# Nanobody substitutions against a DUF7660 protein

The target is a DUF7660 domain-containing protein from Nonomuraea, and the sequence used may be just one domain of it.

Target sequence: MNLYQQADQVVTRQDLARLIAAMAEAAESPESSNWENITLPQFLEALAAWTDGMDGYFRNQGMAEPEQPSWWLIAQMLTAATIYE

The binder is a 122-residue nanobody (VHH), numbered sequentially along its chain, not by an antibody scheme.

Starting design: QVQLQESGGGLVQPGGSLTLSCAASGYTIRLLTTGWFRQAPGKENEGVAAIYGAAGVTTYADSVKGRFTISRDNAKDTVYLRMNSLKPEDTAIYYCASKKYLSVPGPGFDYWGQGTQVTVSS

In silico complex, binder last:
């Protein structure tokens, strides 16, 4: 299961923890070459930028942003940060 | 391959109600992000409501909040849009659309139904 598909399945805090663990493993794999933000500074910068601008992301999809935080939304933030920018 | 079929459109008087259905095949609806869009003649496509991921996080356009409710029945692989207090401005072709996951790959929704007409007039 790819990380973006797994992120969409996140419901509970424990689901989010499993996703983050999978992301840590993927970051050490040669197959993580699909990640564009592979250093910690790049990843954190992308995470901050996506989190700040998420309303634009949902509006570009034609939809309003979620009104409340959720474990699902945090999962979206984390996986988006791997290639955002 | 994901296929979507809308139903439930029709003619209704102002203040009336309709429920649209979007039946999914080729993939389980629980694993899809599903949204309703509408397009009135001569106007741009407008996102109306969406239900995201296994968590079922919902969003609504401001123009329909409090009047429309999106819901999902995973056992029937069907997403619903319950529309109450309908106005002439809600007249449009309503499209069901989905994508396998929201994050990162590709803009917009990937799979679209054929549309169902909703007409609100006296």
């Amino acid at each position: 299961m790819n990380l973006y598909q797994q992120a969409d399945q996140v419901v509970t805090r424990q689901d989010l923890a499993r996703l983050i663990a999978a992301m840590a493993e993927a970051a050490e794999s040669p197959e993580s070459s699909n990640w564009e933000n592979i250093t910690l500074p790049q990843f954190l910068e992308a995470l901050a930028a996506w989190t700040d601008g998420m309303d634009g992301y949902f509006r570009n999809q034609g939809m309003a942003e979620p009104e409340q935080p959720s474990w699902w939304l945090i999962a979206q933030m984390l996986t988006a940060a791997t290639i955002y920018e | 391959q994901v296929q979507l079929q809308e139903s439930g459109g029709g003619l209704v008087q102002p203040g009336g109600s309709l429920t649209l259905s979007c039946a999914a095949s080729g993939y389980t609806i629980r694993l899809l992000t599903t949204g309703w869009f509408r397009q009135a003649p001569g106007k741009e496509n407008e996102g109306v409501a969406a239900i995201y991921g296994a968590a079922g996080v919902t969003t609504y356009a401001d123009s329909v909040k409090g009047r429309f409710t999106i819901s999902r029945d995973n056992a029937k692989d069907t997403v619903y849009l319950r529309m109450n207090s309908l106005k002439p401005e809600d007249t449009a072709i309503y499209y069901c659309a989905s994508k396998k996951y929201l994050s990162v790959p590709g803009p917009g929704f990937d799979y679209w139904g054929q549309g169902t007409q909703v007409t609100v007039s006296s």

The site spans helical target residues, including Tyr4, Asp8, Gln9, Tyr57, Phe58, Gln61 and Trp72, and the loop from Gly62 to Glu67. Every structure and outcome here is computed, and none comes from an assay. Each variant is built on the running best and compared with it.

## p.Thr59Asp and p.Ser103Arg

Bottom line on p.Thr59Asp with p.Ser103Arg: much poorer predicted binding. In CDR2, Thr59 hydrogen-bonds to the backbone of target Ala64 and rests against Pro66, while CDR3 Ser103 lies against target Tyr4. The variant cannot be placed reliably. Either new charge may suit these close contacts poorly, but the effects are inseparable. The starting design stays.

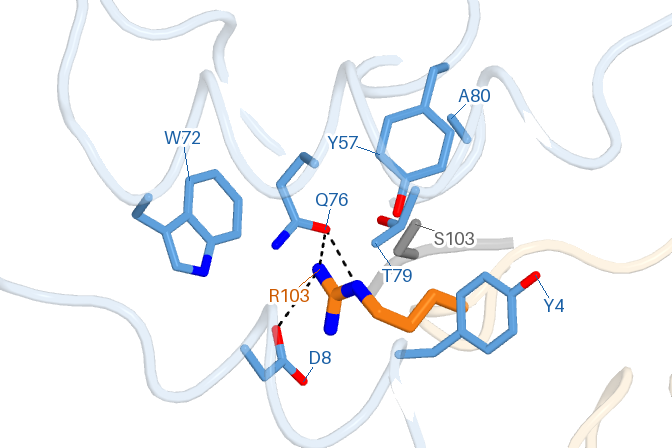
Close-up of p.Ser103Arg with target Tyr4, Asp8, Tyr57 and Trp72, showing the old side chain in gray, the new in orange and target residues in blue. Throughout, dashed lines are the polar contacts of just the one model drawn; the text follows the consensus of the predictions, so the two can differ.

## p.Tyr52Val

The CDR2 substitution p.Tyr52Val is predicted to weaken binding greatly. Tyr52 nestles against target Phe58 and Trp72, and with valine no dependable complex emerges. Valine is hydrophobic but short and branched, so it probably cannot span this aromatic pair. Tyrosine is kept.

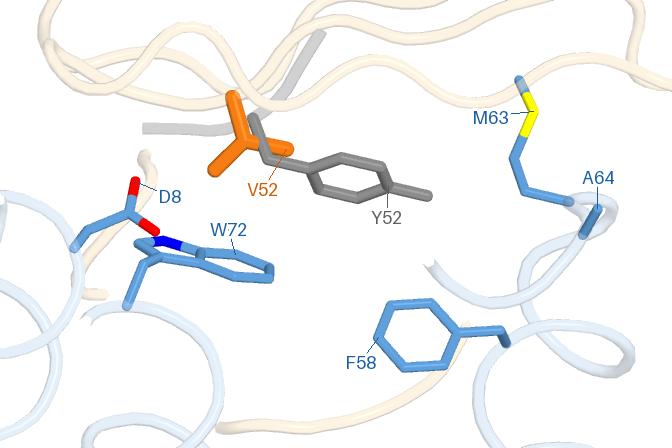
The p.Tyr52Val variant laid onto the earlier pose, with target Phe58, Met63 and Trp72.

## p.Tyr101Leu and p.Leu102Ser

Against the target, p.Tyr101Leu with p.Leu102Ser makes for a better predicted binder. In CDR3, Tyr101 gives up a hydrogen bond to target Asn2 and contacts with Tyr4 and Gln5, and its leucine replacement lies against Asp8 and Gln9. Leu102 leaves target Tyr57, Phe58, Gln61 and Trp72, with serine only grazing the target's N-terminal stretch. Binder Tyr52 gains a hydrogen bond to target Gln61.

The lost contacts make the gain hard to explain, though smaller side chains may let CDR3 settle differently. Both substitutions are carried forward.

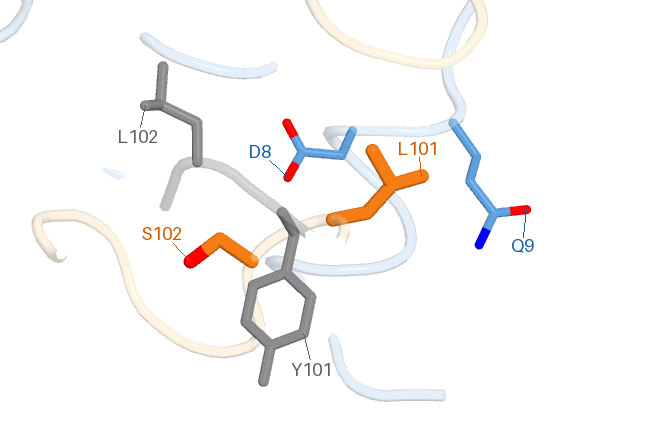
Close-up of p.Tyr101Leu and p.Leu102Ser with target Asp8 and Gln9, the old binder laid onto the new pose.

## p.Gly106Phe

Predicted binding for the p.Gly106Phe variant is stronger than for the running best. This CDR3 glycine has no lasting target contact, whereas phenylalanine reaches target Tyr57 and Ala80, plausibly covering hydrophobic surface. Binder Lys99 takes over from Tyr52 in hydrogen-bonding to target Gln61, and Leu101 leaves target Asp8. Phe106 joins the running best.

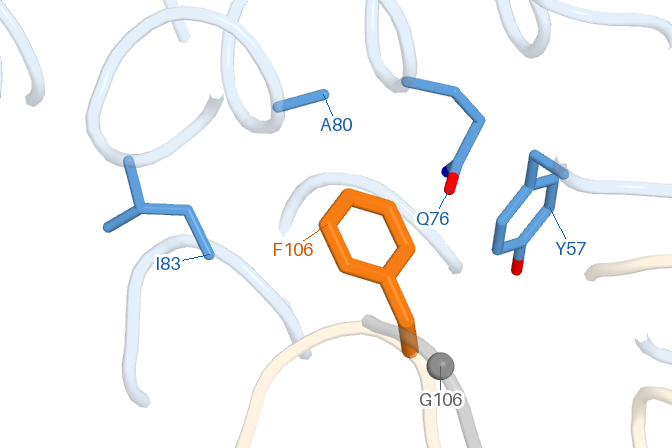
Close-up of p.Gly106Phe with target Tyr57, Gln76, Ala80 and Ile83.

## p.Gly53Ile and p.Ser102Thr

Together, p.Gly53Ile and p.Ser102Thr leave the nanobody a far weaker binder in the prediction. CDR2 Gly53 skims target Asp8 and Trp72, and Ser102 skims target Asn2 and Gln5. The variant's position is uncertain. Isoleucine may crowd a spot that fits glycine, although threonine could also contribute. Neither is kept.

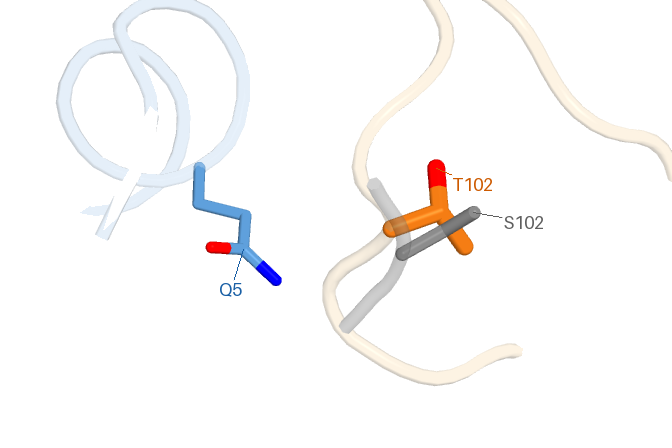
Close-up of p.Ser102Thr with target Gln5.

## p.Tyr52Phe

The binder receives p.Tyr52Phe, and predicted binding is essentially unchanged. Phenylalanine preserves the contacts with target Phe58 and Trp72 and adds Met63. Small shifts go both ways: binder Ala55 and Leu101 gain contacts, while Gly47 loses its backbone hydrogen bond to target Gly62 and Phe106 leaves target Ala80. Set beside valine, this suggests that the ring matters and the hydroxyl is dispensable. The running best keeps Tyr52.

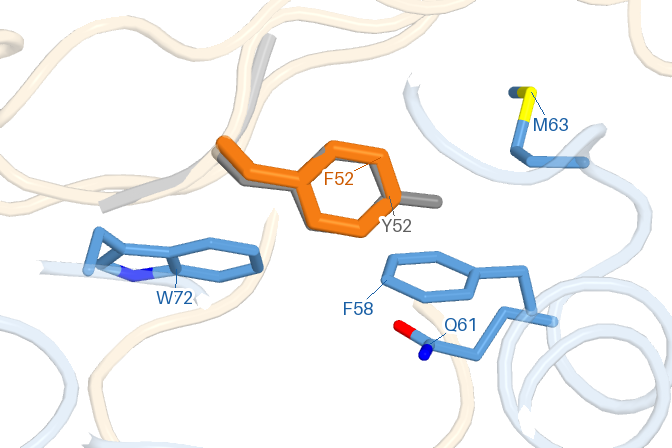
Close-up of p.Tyr52Phe with target Phe58, Gln61, Met63 and Trp72.

## p.Ala54Phe and p.Val57Ile

Bottom line on p.Ala54Phe with p.Val57Ile: a large drop in predicted binding. Both CDR2 positions keep their partners, with residue 54 backbone-bonded to target Asp8 and touching Gln9, and residue 57 against target Pro66 and Trp72. Farther away, binder Phe106 loses target Tyr57 and Ala80, while Pro107 reaches that tyrosine. The added bulk may shift the binder, but local contacts do not explain the drop. Both are discarded.

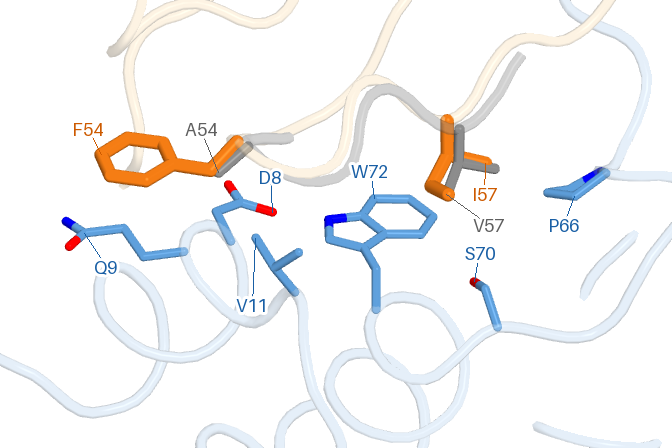
Close-up of p.Ala54Phe and p.Val57Ile with target Asp8, Gln9, Val11, Pro66 and Trp72.

## p.Tyr52Glu and p.Phe106Tyr

In the binder, p.Tyr52Glu and p.Phe106Tyr sharply weaken predicted binding. No trustworthy arrangement replaces the old contacts of Tyr52 with target Phe58 and Trp72, or of Phe106 with target Tyr57 and Ala80. A carboxylate facing aromatic rings is the likelier problem, though the new hydroxyl at 106 is not tested alone. The running best stands.

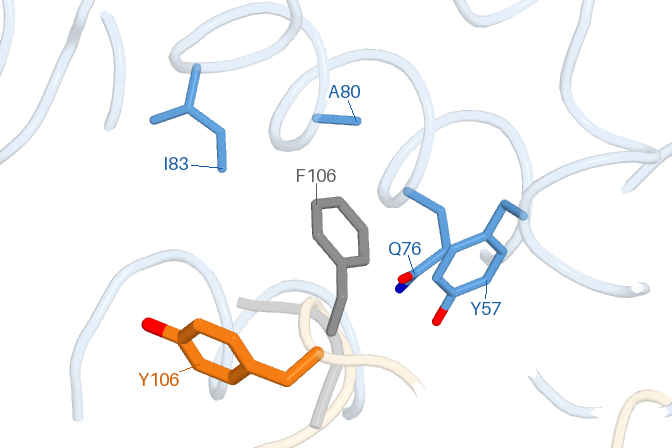
Close-up of p.Phe106Tyr with target Tyr57, Ala80 and Ile83, the variant laid onto the earlier pose.

## p.Phe109Val

Against the target, p.Phe109Val makes for a much worse predicted binder. CDR3 Phe109 leans on target Gln61, and the valine variant finds no convincing placement. The large ring may both cover that glutamine and support the loop's shape, which valine would do poorly. Phe109 stays.

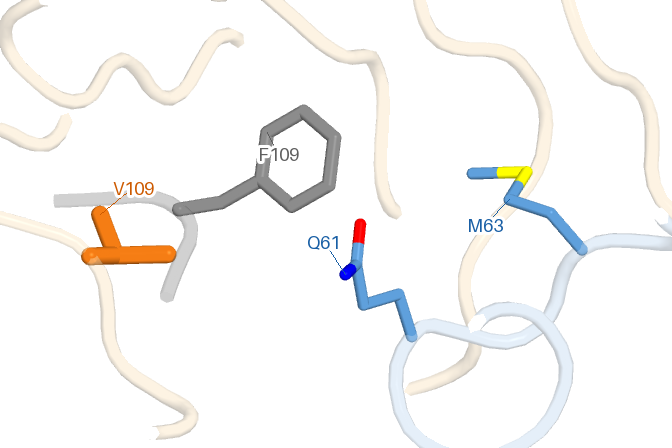
Close-up of p.Phe109Val with target Gln61 and Met63.

## p.Ala54Gly and p.Phe106Ala

Computed binding for the p.Ala54Gly and p.Phe106Ala variant falls far below that of the running best. Gly54 retains the backbone hydrogen bond to target Asp8 but loses Gln9. Ala106 has no persistent contact where the ring met target Tyr57 and Ala80. New contacts from binder Ala55, Leu101 and Pro107 apparently fail to compensate. Either truncation could be responsible, and neither is kept.

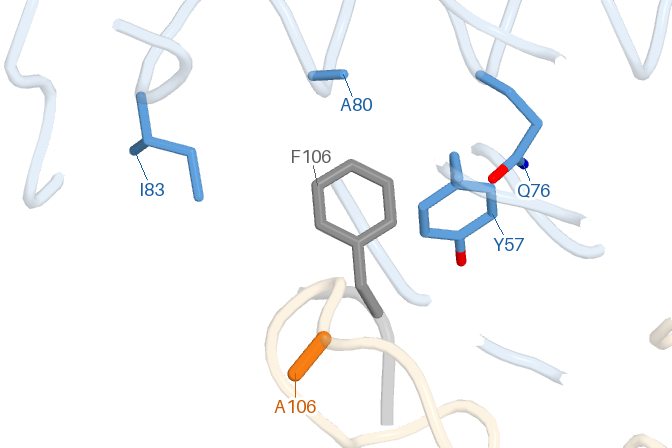
Close-up of p.Phe106Ala with target Tyr57, Gln76, Ala80 and Ile83.

## p.Arg30Ser and p.Ala54Lys

The pair p.Arg30Ser and p.Ala54Lys leaves the nanobody a stronger predicted binder. CDR1 Arg30 by now only brushes target Gln9, and serine makes no regular contact. Lys54 keeps the backbone bond to target Asp8 and the Gln9 contact, and extends to Val11. Binder Leu101 gains target Gln5, while Phe106 loses target Ala80.

Lysine's flexible hydrocarbon stem may suit Val11 while leaving its charge in solvent, but the credit belongs to the pair. Both are carried forward.

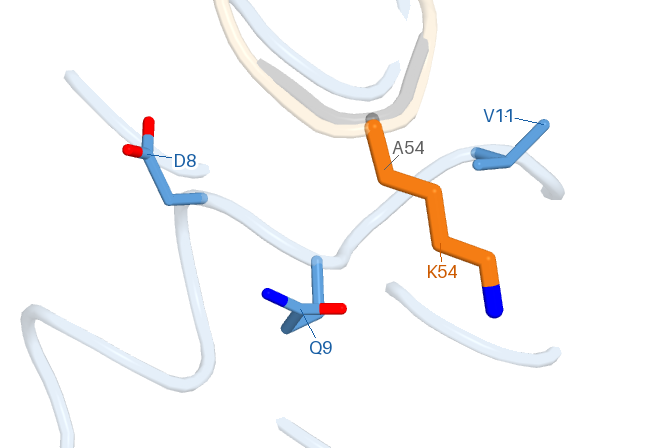
Close-up of p.Ala54Lys with target Asp8, Gln9 and Val11.

## p.Tyr52Lys and p.Pro107Thr

With p.Tyr52Lys and p.Pro107Thr introduced, predicted binding declines steeply. Beforehand, Tyr52 meets target Phe58 and Trp72, and the CDR3 backbone at Pro107 hydrogen-bonds to target Gln61. Afterward, the complex is too uncertain to interpret. Losing the ring at 52 again seems costly, and removing proline may also loosen the loop. Both are dropped.

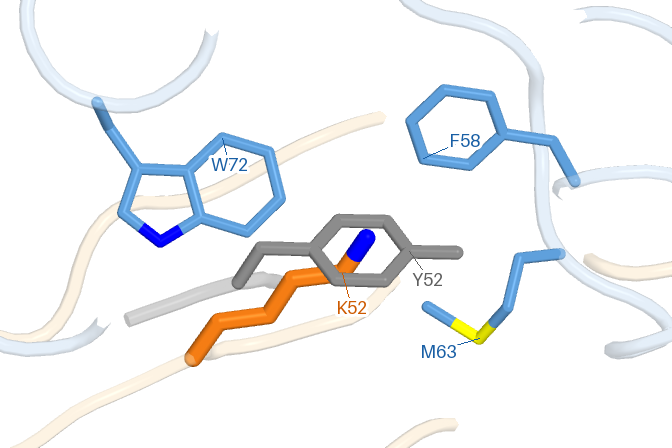
Close-up of p.Tyr52Lys with target Phe58, Met63 and Trp72.

## p.Leu101Tyr and p.Ser102Thr

Bottom line on p.Leu101Tyr with p.Ser102Thr: poorer predicted binding. Tyrosine touches target Gln5 just as leucine does. Residue 102 trades a backbone hydrogen bond to target Asn2 for bonds to Asp8 and Tyr57 and contact with Trp72, and binder Ser103 and Val104 also gain contacts. However, binder Thr59 loses its bond to target Ala64 and its Glu65 contact, and Phe106 leaves target Tyr57. The rearrangement seems to cost more than it adds, and the running best is unchanged.

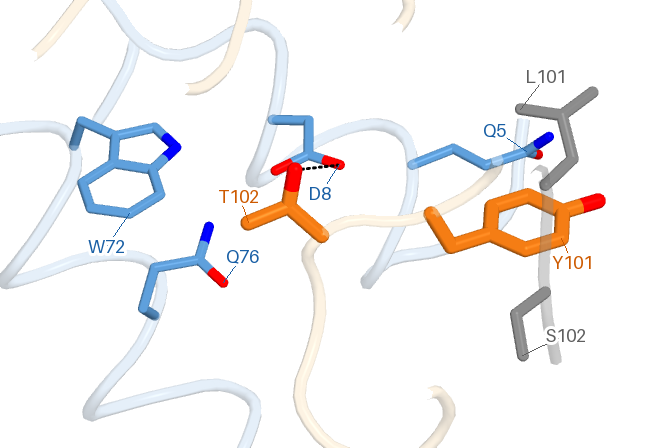
Close-up of p.Leu101Tyr and p.Ser102Thr with target Gln5, Asp8 and Trp72, the old binder laid onto the new pose.

## p.Ala50Ile and p.Lys99His

The substitutions p.Ala50Ile and p.Lys99His are predicted to weaken binding substantially. CDR2 Ala50 sits against target Met63, and isoleucine reaches Gln61 as well. His99 merely grazes that glutamine, losing lysine's hydrogen bond, although binder Tyr52 forms one. Binder Phe37 leaves target Met63, and Gly47 and Thr59 lose their bonds to the backbone of target Gly62 and Ala64. Isoleucine may push this loop away, but histidine's share is unknown. Neither is retained.

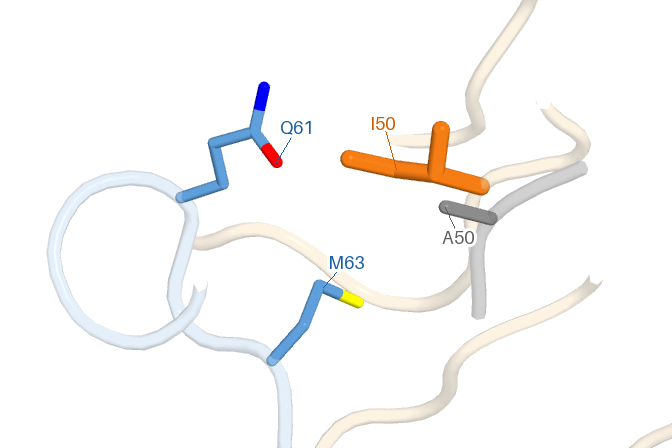
Close-up of p.Ala50Ile with target Gln61 and Met63.

## p.Phe106Gly and p.Gly108Pro

Against the target, p.Phe106Gly with p.Gly108Pro makes for about the same predicted binding. Phe106 at this stage lies against target Tyr57, Phe58 and Gln61, with a backbone hydrogen bond to Gln61. Glycine loses the ring contacts, but its backbone bonds to both Tyr57 and Gln61. Residue 108 remains marginal to target Gln61, and binder Phe109 gains target Met63. Backbone bonding and a stiffer loop may offset the missing ring. The running best stays.

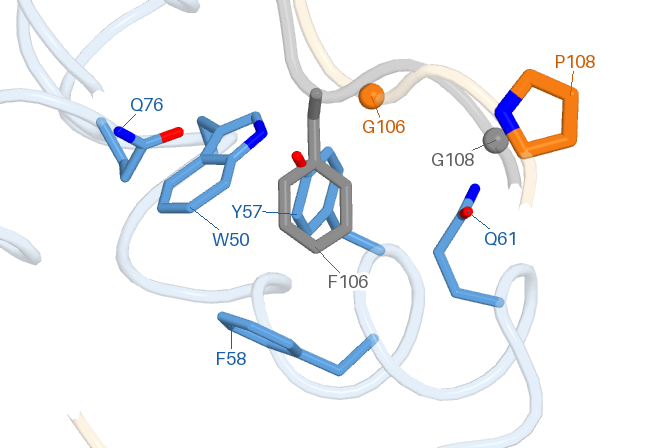
Close-up of p.Phe106Gly and p.Gly108Pro with target Trp50, Tyr57, Phe58 and Gln61.

## p.Thr58Ser

Predicted binding for the p.Thr58Ser variant is lower than for the running best. Both threonine and serine at this CDR2 position make only glancing contact with target Pro66, so the contacts offer no explanation. Threonine's branched side chain may steady the strand that carries binder Val57 and Thr59. Thr58 is kept.

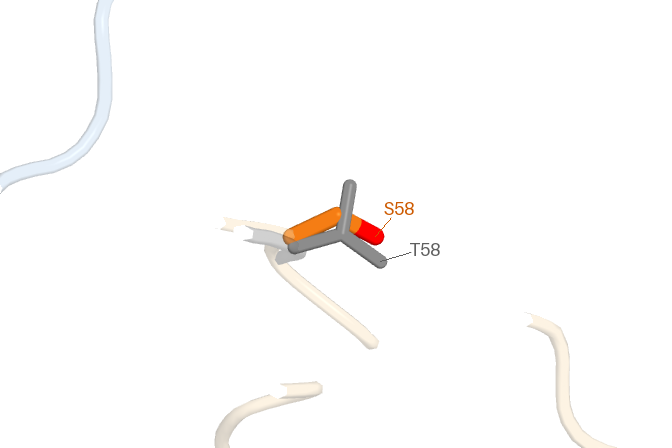
Close-up of p.Thr58Ser, with no target residue near enough to draw.

## p.Ser102Leu and p.Phe106Pro

Together, p.Ser102Leu and p.Phe106Pro leave the nanobody a much weaker predicted binder. Residue 102 exchanges its backbone bond to target Asn2 for contacts with Tyr57, Gln61 and Trp72. Pro106 disengages, losing phenylalanine's hold on target Tyr57, Phe58 and Gln61. Binder Gly47 and Lys99 lose their hydrogen bonds, and Pro105 leaves target Tyr4. Leucine may compete for the surface that residue 106 occupies, and proline may distort the loop. Neither is kept.

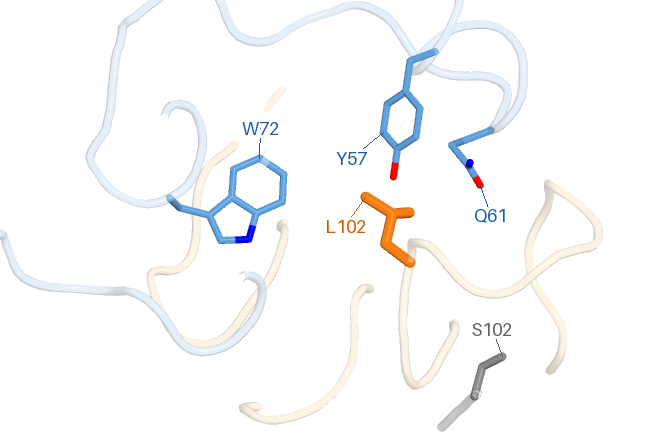
Close-up of p.Ser102Leu with target Tyr57, Gln61 and Trp72, the old binder laid onto the new pose.

## The overall best design

The best design carries p.Arg30Ser, p.Ala54Lys, p.Tyr101Leu, p.Leu102Ser and p.Gly106Phe. It is predicted to bind far better than the starting design, through a confidently modelled interface.

Final design: QVQLQESGGGLVQPGGSLTLSCAASGYTISLLTTGWFRQAPGKENEGVAAIYGKAGVTTYADSVKGRFTISRDNAKDTVYLRMNSLKPEDTAIYYCASKKLSSVPFPGFDYWGQGTQVTVSS

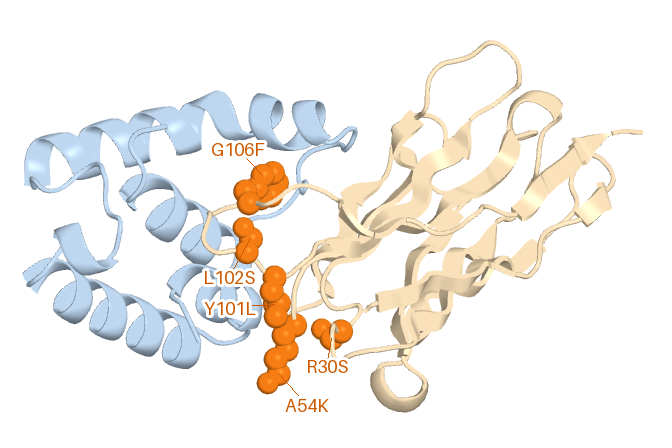
The whole final complex, with the target pale blue, the binder pale orange and side chains that differ from the start as orange spheres.

## What this target wants from a binder

The predictions favor an aromatic ring at binder position 52, either tyrosine or phenylalanine, against target Phe58 and Trp72. They also favor Phe109 beside target Gln61, which takes hydrogen bonds from binder Lys99 and the backbone at 106 and 107. Phe106 usefully covers target Tyr57, although glycine does about as well when paired with Pro108. Leu101 and a small Ser102 are favored as a pair, as are Ser30 and Lys54, with the lysine reaching target Val11 and its backbone bonding to Asp8.

Along the target's loop, the best design places binder Phe37 and a small Ala50 against Met63, and Val57 against Pro66. Binder Gly47 and Thr59 hydrogen-bond to that loop's backbone, and binder Lys65 forms a salt bridge with target Glu67. At the other side of the site, binder Pro105 meets target Tyr4, Ala80 and Ile83.

The clearest changes to avoid, by prediction, are valine at 52 or 109 and serine at 58. Paired substitutions add less certain warnings against charge at 52, 59 or 103, bulky hydrophobic residues at 50, 53, 54 or 57, threonine at 102, and alanine or proline at 106. New contacts count for little in these models when established ones are lost elsewhere.